An arginine on a helix, three places along from a glutamate, marks the site considered here on the bacterial quinol monooxygenase YgiN. The binder is a nanobody, numbered sequentially rather than by an antibody scheme. All structures and outcomes are computed predictions, untested by experiment.

Target: MRALFVTVRMKPEYRDQILKGALEDGRGSRNDEPGCLRFDVFQDDKDPNTIYFYEVYRDDDALEAHRAAPHYPAWGNLPAEWFVGQKAVVVRGTMIAPSQAEYR

Starting nanobody: QVQLQESGGGLVQAGGSLRLSCAASGITISKNLMAWYRQTPGKQRERIAIIETKGKTKYVDSVKGRFTISRDDAKNTMYLQMNSLIPEDTAVYYCNLIDMSGPSEDDFWGRGTQVTVSS

Computed backbone of the complex, before any changes:
């Protein structure tokens, strides 16, 4: 399994539009991608303009399918100017635990 | 330094054809997702075609059956064959590469090439 932890820093004036795109991407991934095992979007407790994605995919082919999916542009097409610094900071990893059989 | 350079745009009559090219340098296209976008004035860019690393292709409905995305890994170049062109296809066309190995969600863009379809 492949895990992504994504940090997103939003300019306040674009927060609602960014969240709309992020939520559409996440919903499409959970509903329409067999290889997407998790797509959580959550907000920082102290900074309402910082959100995080926690994404888990079966393998690298599933991650490619996510980026090629018709719902991905709802996130991917968002202008870089709407964000503070980089559009997204991505940490990638291989799941050590739980095993895929135990993953719920 | 990654560079994407589009070519092959121009003026064409409705019903005609064009072939766009996107030459990449500084990155290998065969290991990454490649896409074509287009943009008309006052609108957001639209992804119209994508080619996956294993060769699978996807298109938006407005271009299905008329446009074909392909790539030549030996030349490190992606193509868009555009057939049966209509005035609504008039746009700036952008080459896009999504880096499958990078530490961020950032992608790379060409400068764009104009396609104008006259009635």
């Amino acid at each position: 399994m492949r895990a992504l932890f994504v940090t997103v820093r939003m300019k306040p004036e674009y927060r609602d539009q960014i969240l709309k795109g992020a939520l559409e991407d996440g919903r499409g991934s959970r509903n329409d991608e067999p290889g997407c095992l998790r797509f959580d979007v959550f907000q920082d407790d102290k900074d309402p303009n910082t959100i995080y994605f926690y994404e888990v995919y079966r393998d690298d082919d599933a991650l490619e399918a996510h980026r090629a999916a018709p719902h991905y542009p709802a996130w991917g097409n968002l202008p870089a100017e709407w964000f503070v610094g980089q559009k997204a900071v991505v940490v990638r990893g291989t799941m050590i635990a739980p095993s895929q059989a135990e993953y719920r | 330094q990654v560079q994407l350079q589009e070519s092959g745009g121009g003026l064409v009559q409705a019903g005609g054809s064009l072939r766009l090219s996107c030459a990449a340098s500084g990155i290998t296209i065969s290991k990454n997702l490649m896409a074509w976008y287009r943009q008309t004035p006052g609108k957001q860019r639209e992804r119209i075609a994508i080619i996956e690393t294993k060769g699978k292709t996807k298109y938006v409905d407005s271009v299905k059956g008329r446009f074909t995305i392909s790539r030549d890994d030996a030349k490190n170049t992606m193509y868009l064959q555009m057939n049966s062109l209509i005035p609504e296809d008039t746009a700036v066309y952008y080459c896009n590469l999504i880096d499958m190995s990078g530490p961020s969600e950032d992608d790379f863009w060409g400068r764009g090439t104009q396609v104008t379809v006259s009635s």

The nanobody's binding loops, CDR1 to CDR3, and its framework meet the target around Glu64, Arg67 and Ala68. Each mutant is made from, and compared with, the best design so far, called the working design.

Problem: Is phenylalanine in place of Ile50 predicted to impair binding?

Solution: Yes, modelled binding is impaired. In CDR2, Ile50 rests on target Ala68, while the ring also reaches target Arg67. The added contact does not explain the decline, so Ile50 stays.

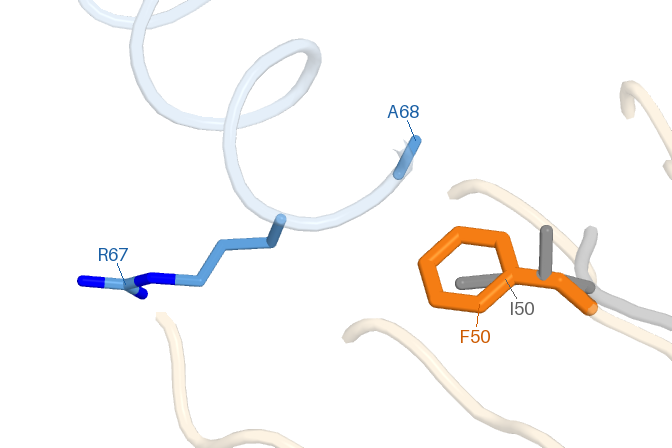
Phenylalanine in place of Ile50 beside target Arg67 and Ala68, with the old side chain gray, the new orange and target residues blue. Only one of the repeated predictions is pictured each time, with dashes for its possible hydrogen bonds; the text follows the consensus of the predictions, so the two can differ.

Problem: What verdict describes the predicted effect of serine in place of Thr53, leucine in place of Ile98 and glycine in place of Ser101?

Solution: None. In CDR2, serine keeps threonine's hydrogen bonds to target Glu64 but loses its packing. In CDR3, leucine settles against target Arg67 and Tyr72, which isoleucine only grazes, and position 101 stays free. Nothing is carried forward.

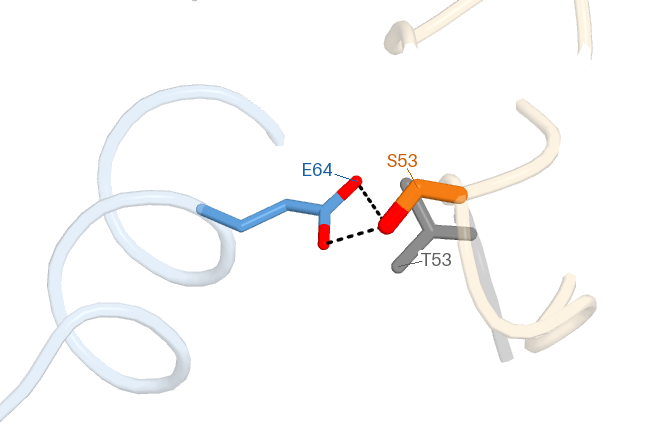
Serine in place of Thr53, with target Glu64.

Problem: Is aspartate in place of Leu33 predicted to strengthen binding?

Solution: No, it appears far weaker, and no reliable pose emerges. Leu33, in CDR1, lies against target Glu64 and Arg67. Aspartate probably gives up that nonpolar cover and repels the glutamate.

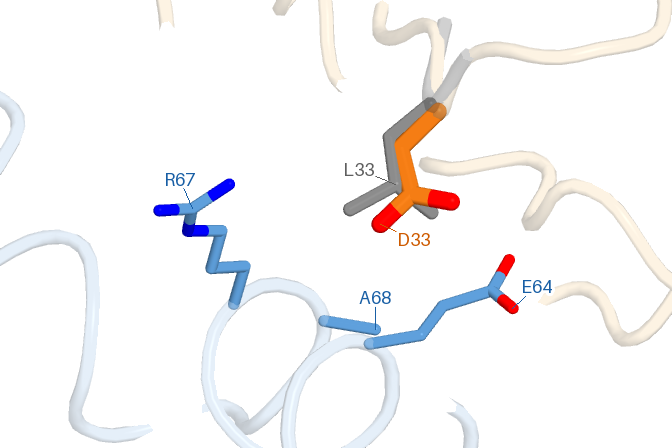
Aspartate in place of Leu33, laid onto the earlier pose, with target Glu64, Arg67 and Ala68.

Problem: Are alanine in place of Leu33, arginine in place of Ile98 and leucine in place of Asp106 expected to impair binding?

Solution: Yes, severely, and the predicted pose is uncertain. Alanine may be too short to replace leucine's packing, and arginine may repel target Arg67. Asp106, in CDR3, has no lasting contact to lose.

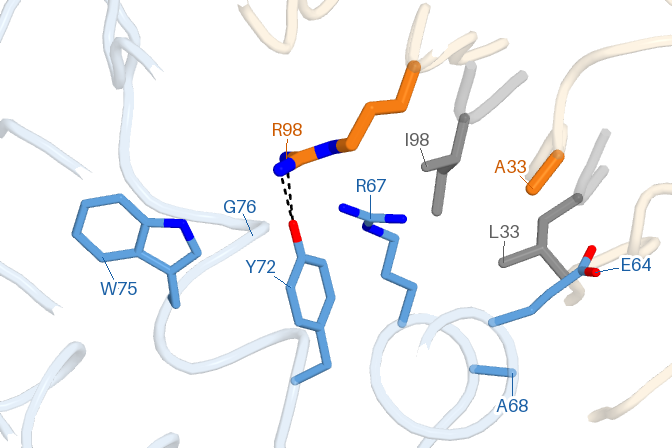
Arginine in place of Ile98 and alanine in place of Leu33, with target Glu64, Arg67, Ala68 and Tyr72.

Problem: What is predicted for tyrosine in place of Leu33, arginine in place of Ser101 and asparagine in place of Ser104?

Solution: Decline, a large one, without a dependable pose. Leu33 is the only one of the original residues firmly touching the target, making its replacement a suspect, though unproven.

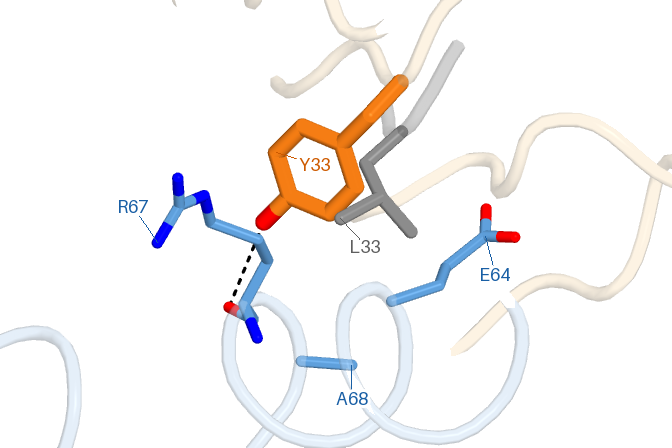
Tyrosine in place of Leu33, with target Glu64, Arg67 and Ala68.

Problem: Do leucine in place of Lys54, phenylalanine in place of Ile98 and histidine in place of Gly102 strengthen predicted binding?

Solution: No, it appears much weaker, with no trustworthy placement. Leucine cannot keep the salt bridge from CDR2's Lys54 to target Asp61, and the new CDR3 rings may crowd target Arg67 and Arg92.

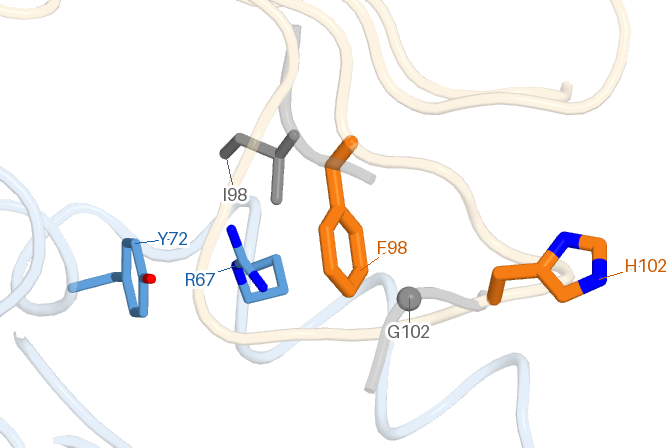
Phenylalanine in place of Ile98 and histidine in place of Gly102, with target Arg67 and Tyr72.

Problem: Does asparagine in place of Lys58 impair modelled binding?

Solution: No, it improves it. This CDR2 lysine only brushes target Ala68 and Ala69. Asparagine hydrogen-bonds to the Ala68 backbone and rests on target Pro70, suggesting that a short amide suits the helix end. This becomes the working design.

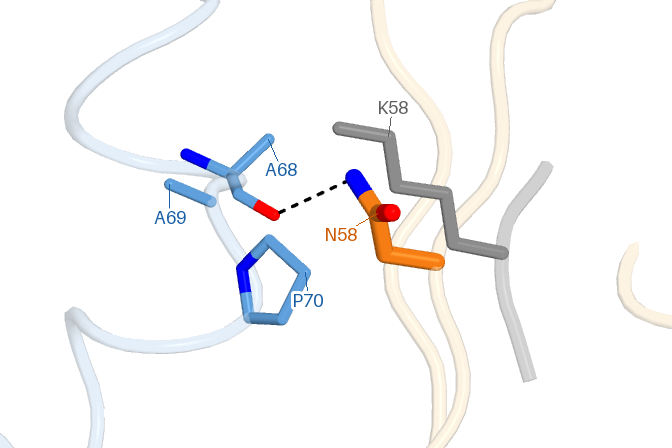
Asparagine in place of Lys58, with target Ala68, Ala69 and Pro70.

Problem: What word sums up the prediction for tyrosine in place of Leu33, arginine in place of Ile98 and arginine in place of Ser104?

Solution: Decline, and a steep one, leaving the pose unresolved. Leu33 and Ile98 both lean on target Arg67, and Ser104 lies near target Arg92, so the new arginines plausibly meet like charges.

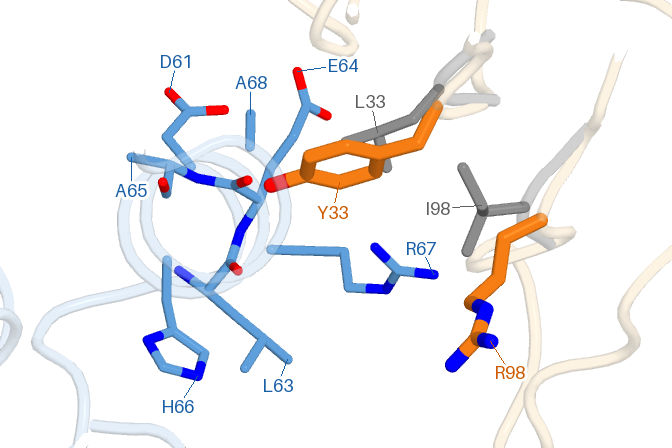
Tyrosine in place of Leu33 and arginine in place of Ile98, laid onto the earlier pose, with target Asp61 and Leu63 through Ala68.

Problem: Are histidine in place of Ile50, aspartate in place of Thr53 and glycine in place of Asn58 predicted to strengthen binding?

Solution: No, it appears weaker, and the pose moves. Histidine still meets target Ala68, but aspartate brings negative charge beside target Glu64, and glycine abandons asparagine's contacts. Any of these could contribute.

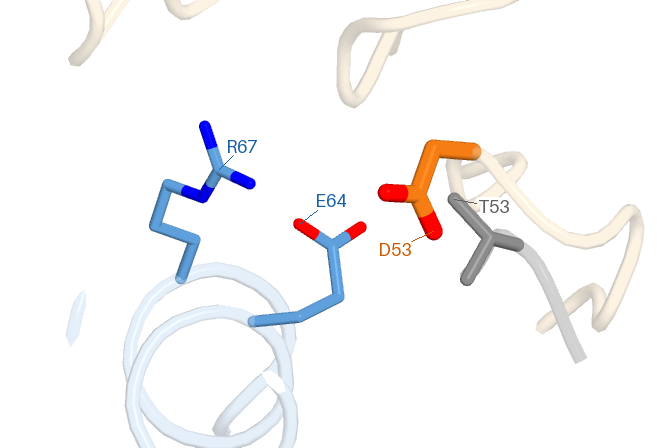
Aspartate in place of Thr53, with target Glu64 and Arg67.

Problem: Is threonine in place of Ser101 expected to impair binding?

Solution: No; predicted binding is left intact. Both side chains only skim target Arg92. Asn58 loses its hydrogen bond while framework Tyr37 gains one to target Asn77, so the Asn58 bond alone seems dispensable. Ser101 stays.

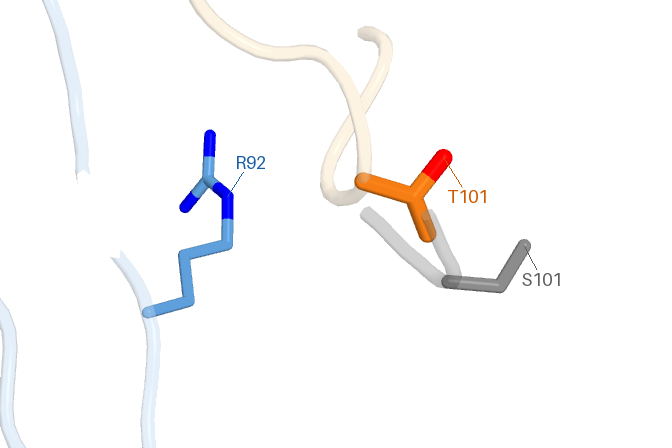
Threonine in place of Ser101, with target Arg92.

Problem: What effect is predicted for phenylalanine in place of Leu33, glycine in place of Met100 and threonine in place of Ser101?

Solution: None. The ring covers target Arg67 and Ala68 instead of Glu64 and Arg67, apparently an acceptable nonpolar substitute. In CDR3, glycine loses methionine's packing against target Leu63 and Arg67, and threonine makes no lasting contact. The working design stands.

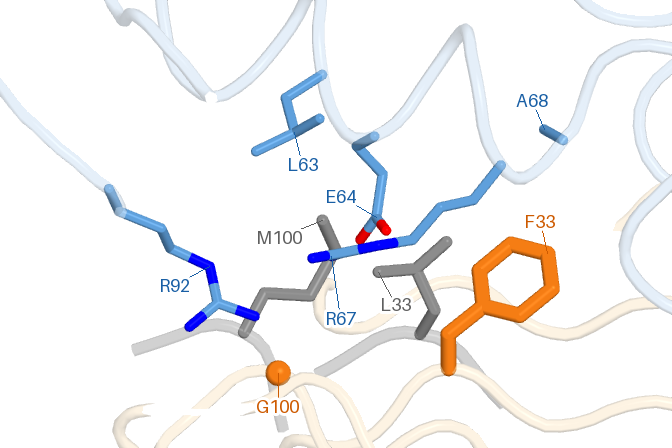
Phenylalanine in place of Leu33 and glycine in place of Met100, with target Leu63, Glu64, Arg67, Ala68 and Arg92.

Problem: Do serine in place of Thr53, lysine in place of Asn58 and glycine in place of Met100 strengthen predicted binding?

Solution: No, it appears weaker. Serine and glycine shed packing, but each has appeared in a neutral mutant. Lysine, which reverses the earlier gain and loses the hold on target Ala68 and Pro70, is the likeliest cause.

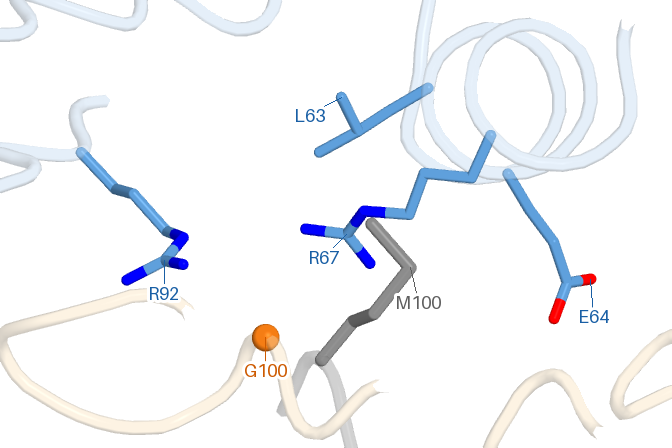
Glycine in place of Met100, with target Leu63, Glu64, Arg67 and Arg92.

Problem: Do arginine in place of Glu52, lysine in place of Thr53 and aspartate in place of Ser104 impair modelled binding?

Solution: No, they improve it. In CDR2, Glu52 sits against the like charge of target Glu64, whereas arginine forms salt bridges with both Glu64 and target Asp61, which Lys54 releases. Lys53 trades threonine's side-chain hydrogen bond for a salt bridge to Glu64. Asp104 pairs with target Arg92, which serine scarcely reaches. Charge matching probably explains the gain, though no single change can be credited. All three enter the working design.

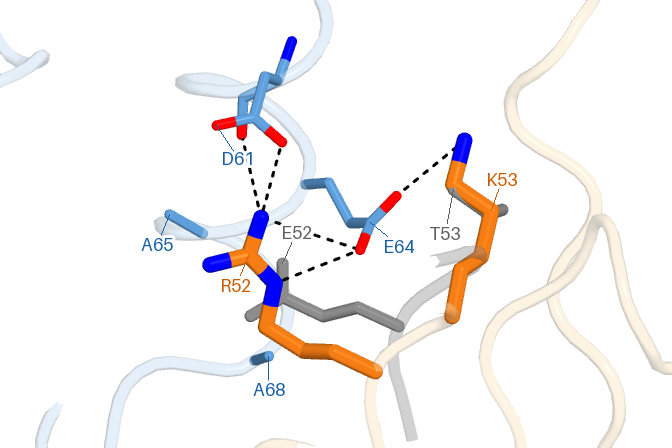
Arginine in place of Glu52 and lysine in place of Thr53, with target Asp61, Glu64, Ala65 and Ala68.

Problem: Which word fits the prediction for arginine in place of Asn58, leucine in place of Ile98 and glycine in place of Pro103?

Solution: Decline, by a wide margin. Arginine keeps target Pro70 but loses the hydrogen bond to the Ala68 backbone. Leucine still meets target Arg67, and glycine may loosen CDR3. Tyr37 also loses its recently gained hydrogen bond to Arg67.

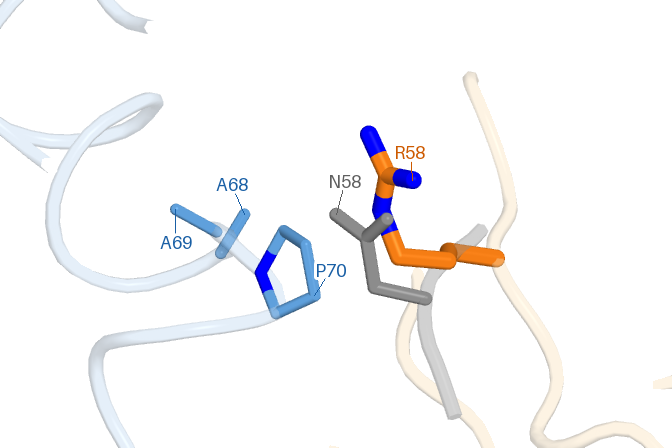
Arginine in place of Asn58, with target Ala68, Ala69 and Pro70.

Problem: Are serine in place of Leu33, leucine in place of Ile50 and glutamine in place of Pro103 predicted to strengthen binding?

Solution: No, it appears far weaker, in a shifted pose. Serine hydrogen-bonds to target Glu64 but leaves target Arg67, perhaps a poor exchange. Leucine keeps target Ala68, and glutamine, like proline, hardly contacts the target.

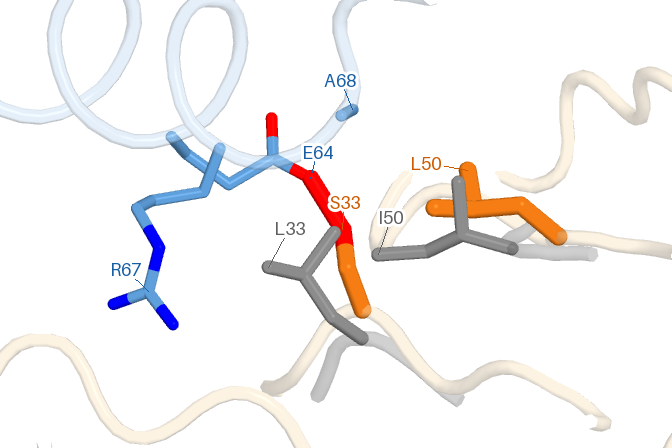
Serine in place of Leu33 and leucine in place of Ile50, with target Glu64, Arg67 and Ala68.

Problem: Is methionine in place of Ile98 expected to impair binding?

Solution: Yes, predicted binding falls sharply. Methionine only grazes target Arg67, where isoleucine sits snugly, and Tyr37's hydrogen bond to that arginine disappears. A branched side chain may support this patch better than a flexible one.

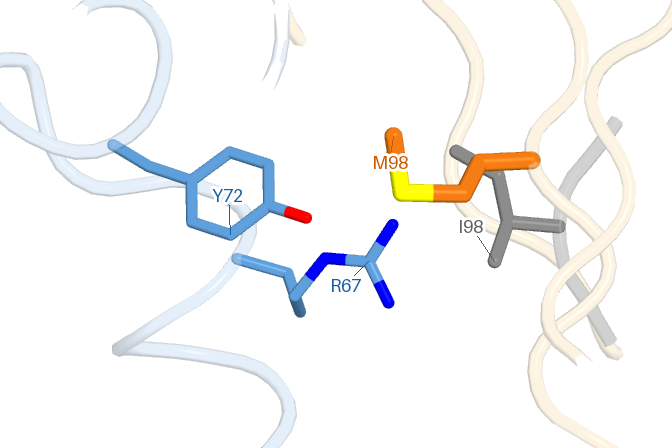
Methionine in place of Ile98, with target Arg67 and Tyr72.

The best design overall carries Arg52, Lys53, Asn58 and Asp104. It is predicted to bind far better than the starting nanobody, with moderate confidence in the interface.

Final nanobody: QVQLQESGGGLVQAGGSLRLSCAASGITISKNLMAWYRQTPGKQRERIAIIRKKGKTNYVDSVKGRFTISRDDAKNTMYLQMNSLIPEDTAVYYCNLIDMSGPDEDDFWGRGTQVTVSS

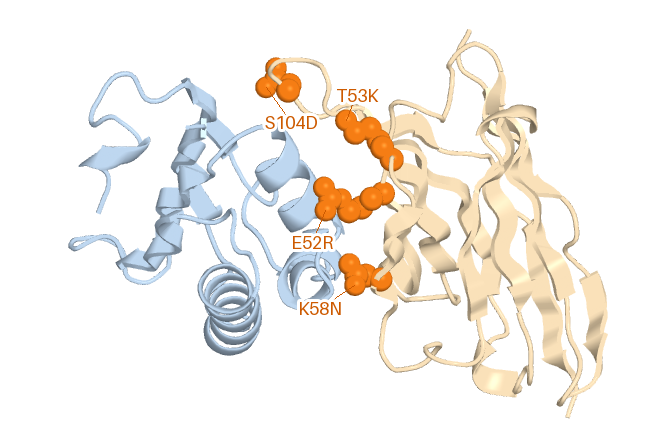
The final complex, target pale blue and binder pale orange, with side chains that differ from the start as orange spheres.

For this target, the predictions favor nonpolar cover for its Arg67, from leucine or perhaps phenylalanine at binder position 33 and isoleucine at 98, with the binder's Tyr37 and Glu105 as polar partners. At the helix end they favor Ile50 on target Ala68 and a short amide at 58, beside framework Arg47's hydrogen bonds to the target backbone. As a set, they favor positive side chains at 52 and 53 facing target Asp61 and Glu64, and a negative one at 104 facing target Arg92. They argue against aspartate at 33, phenylalanine at 50, lysine at 58 and methionine at 98. Less directly, they discourage other small or polar residues at 33 and new charges that match their target neighbors.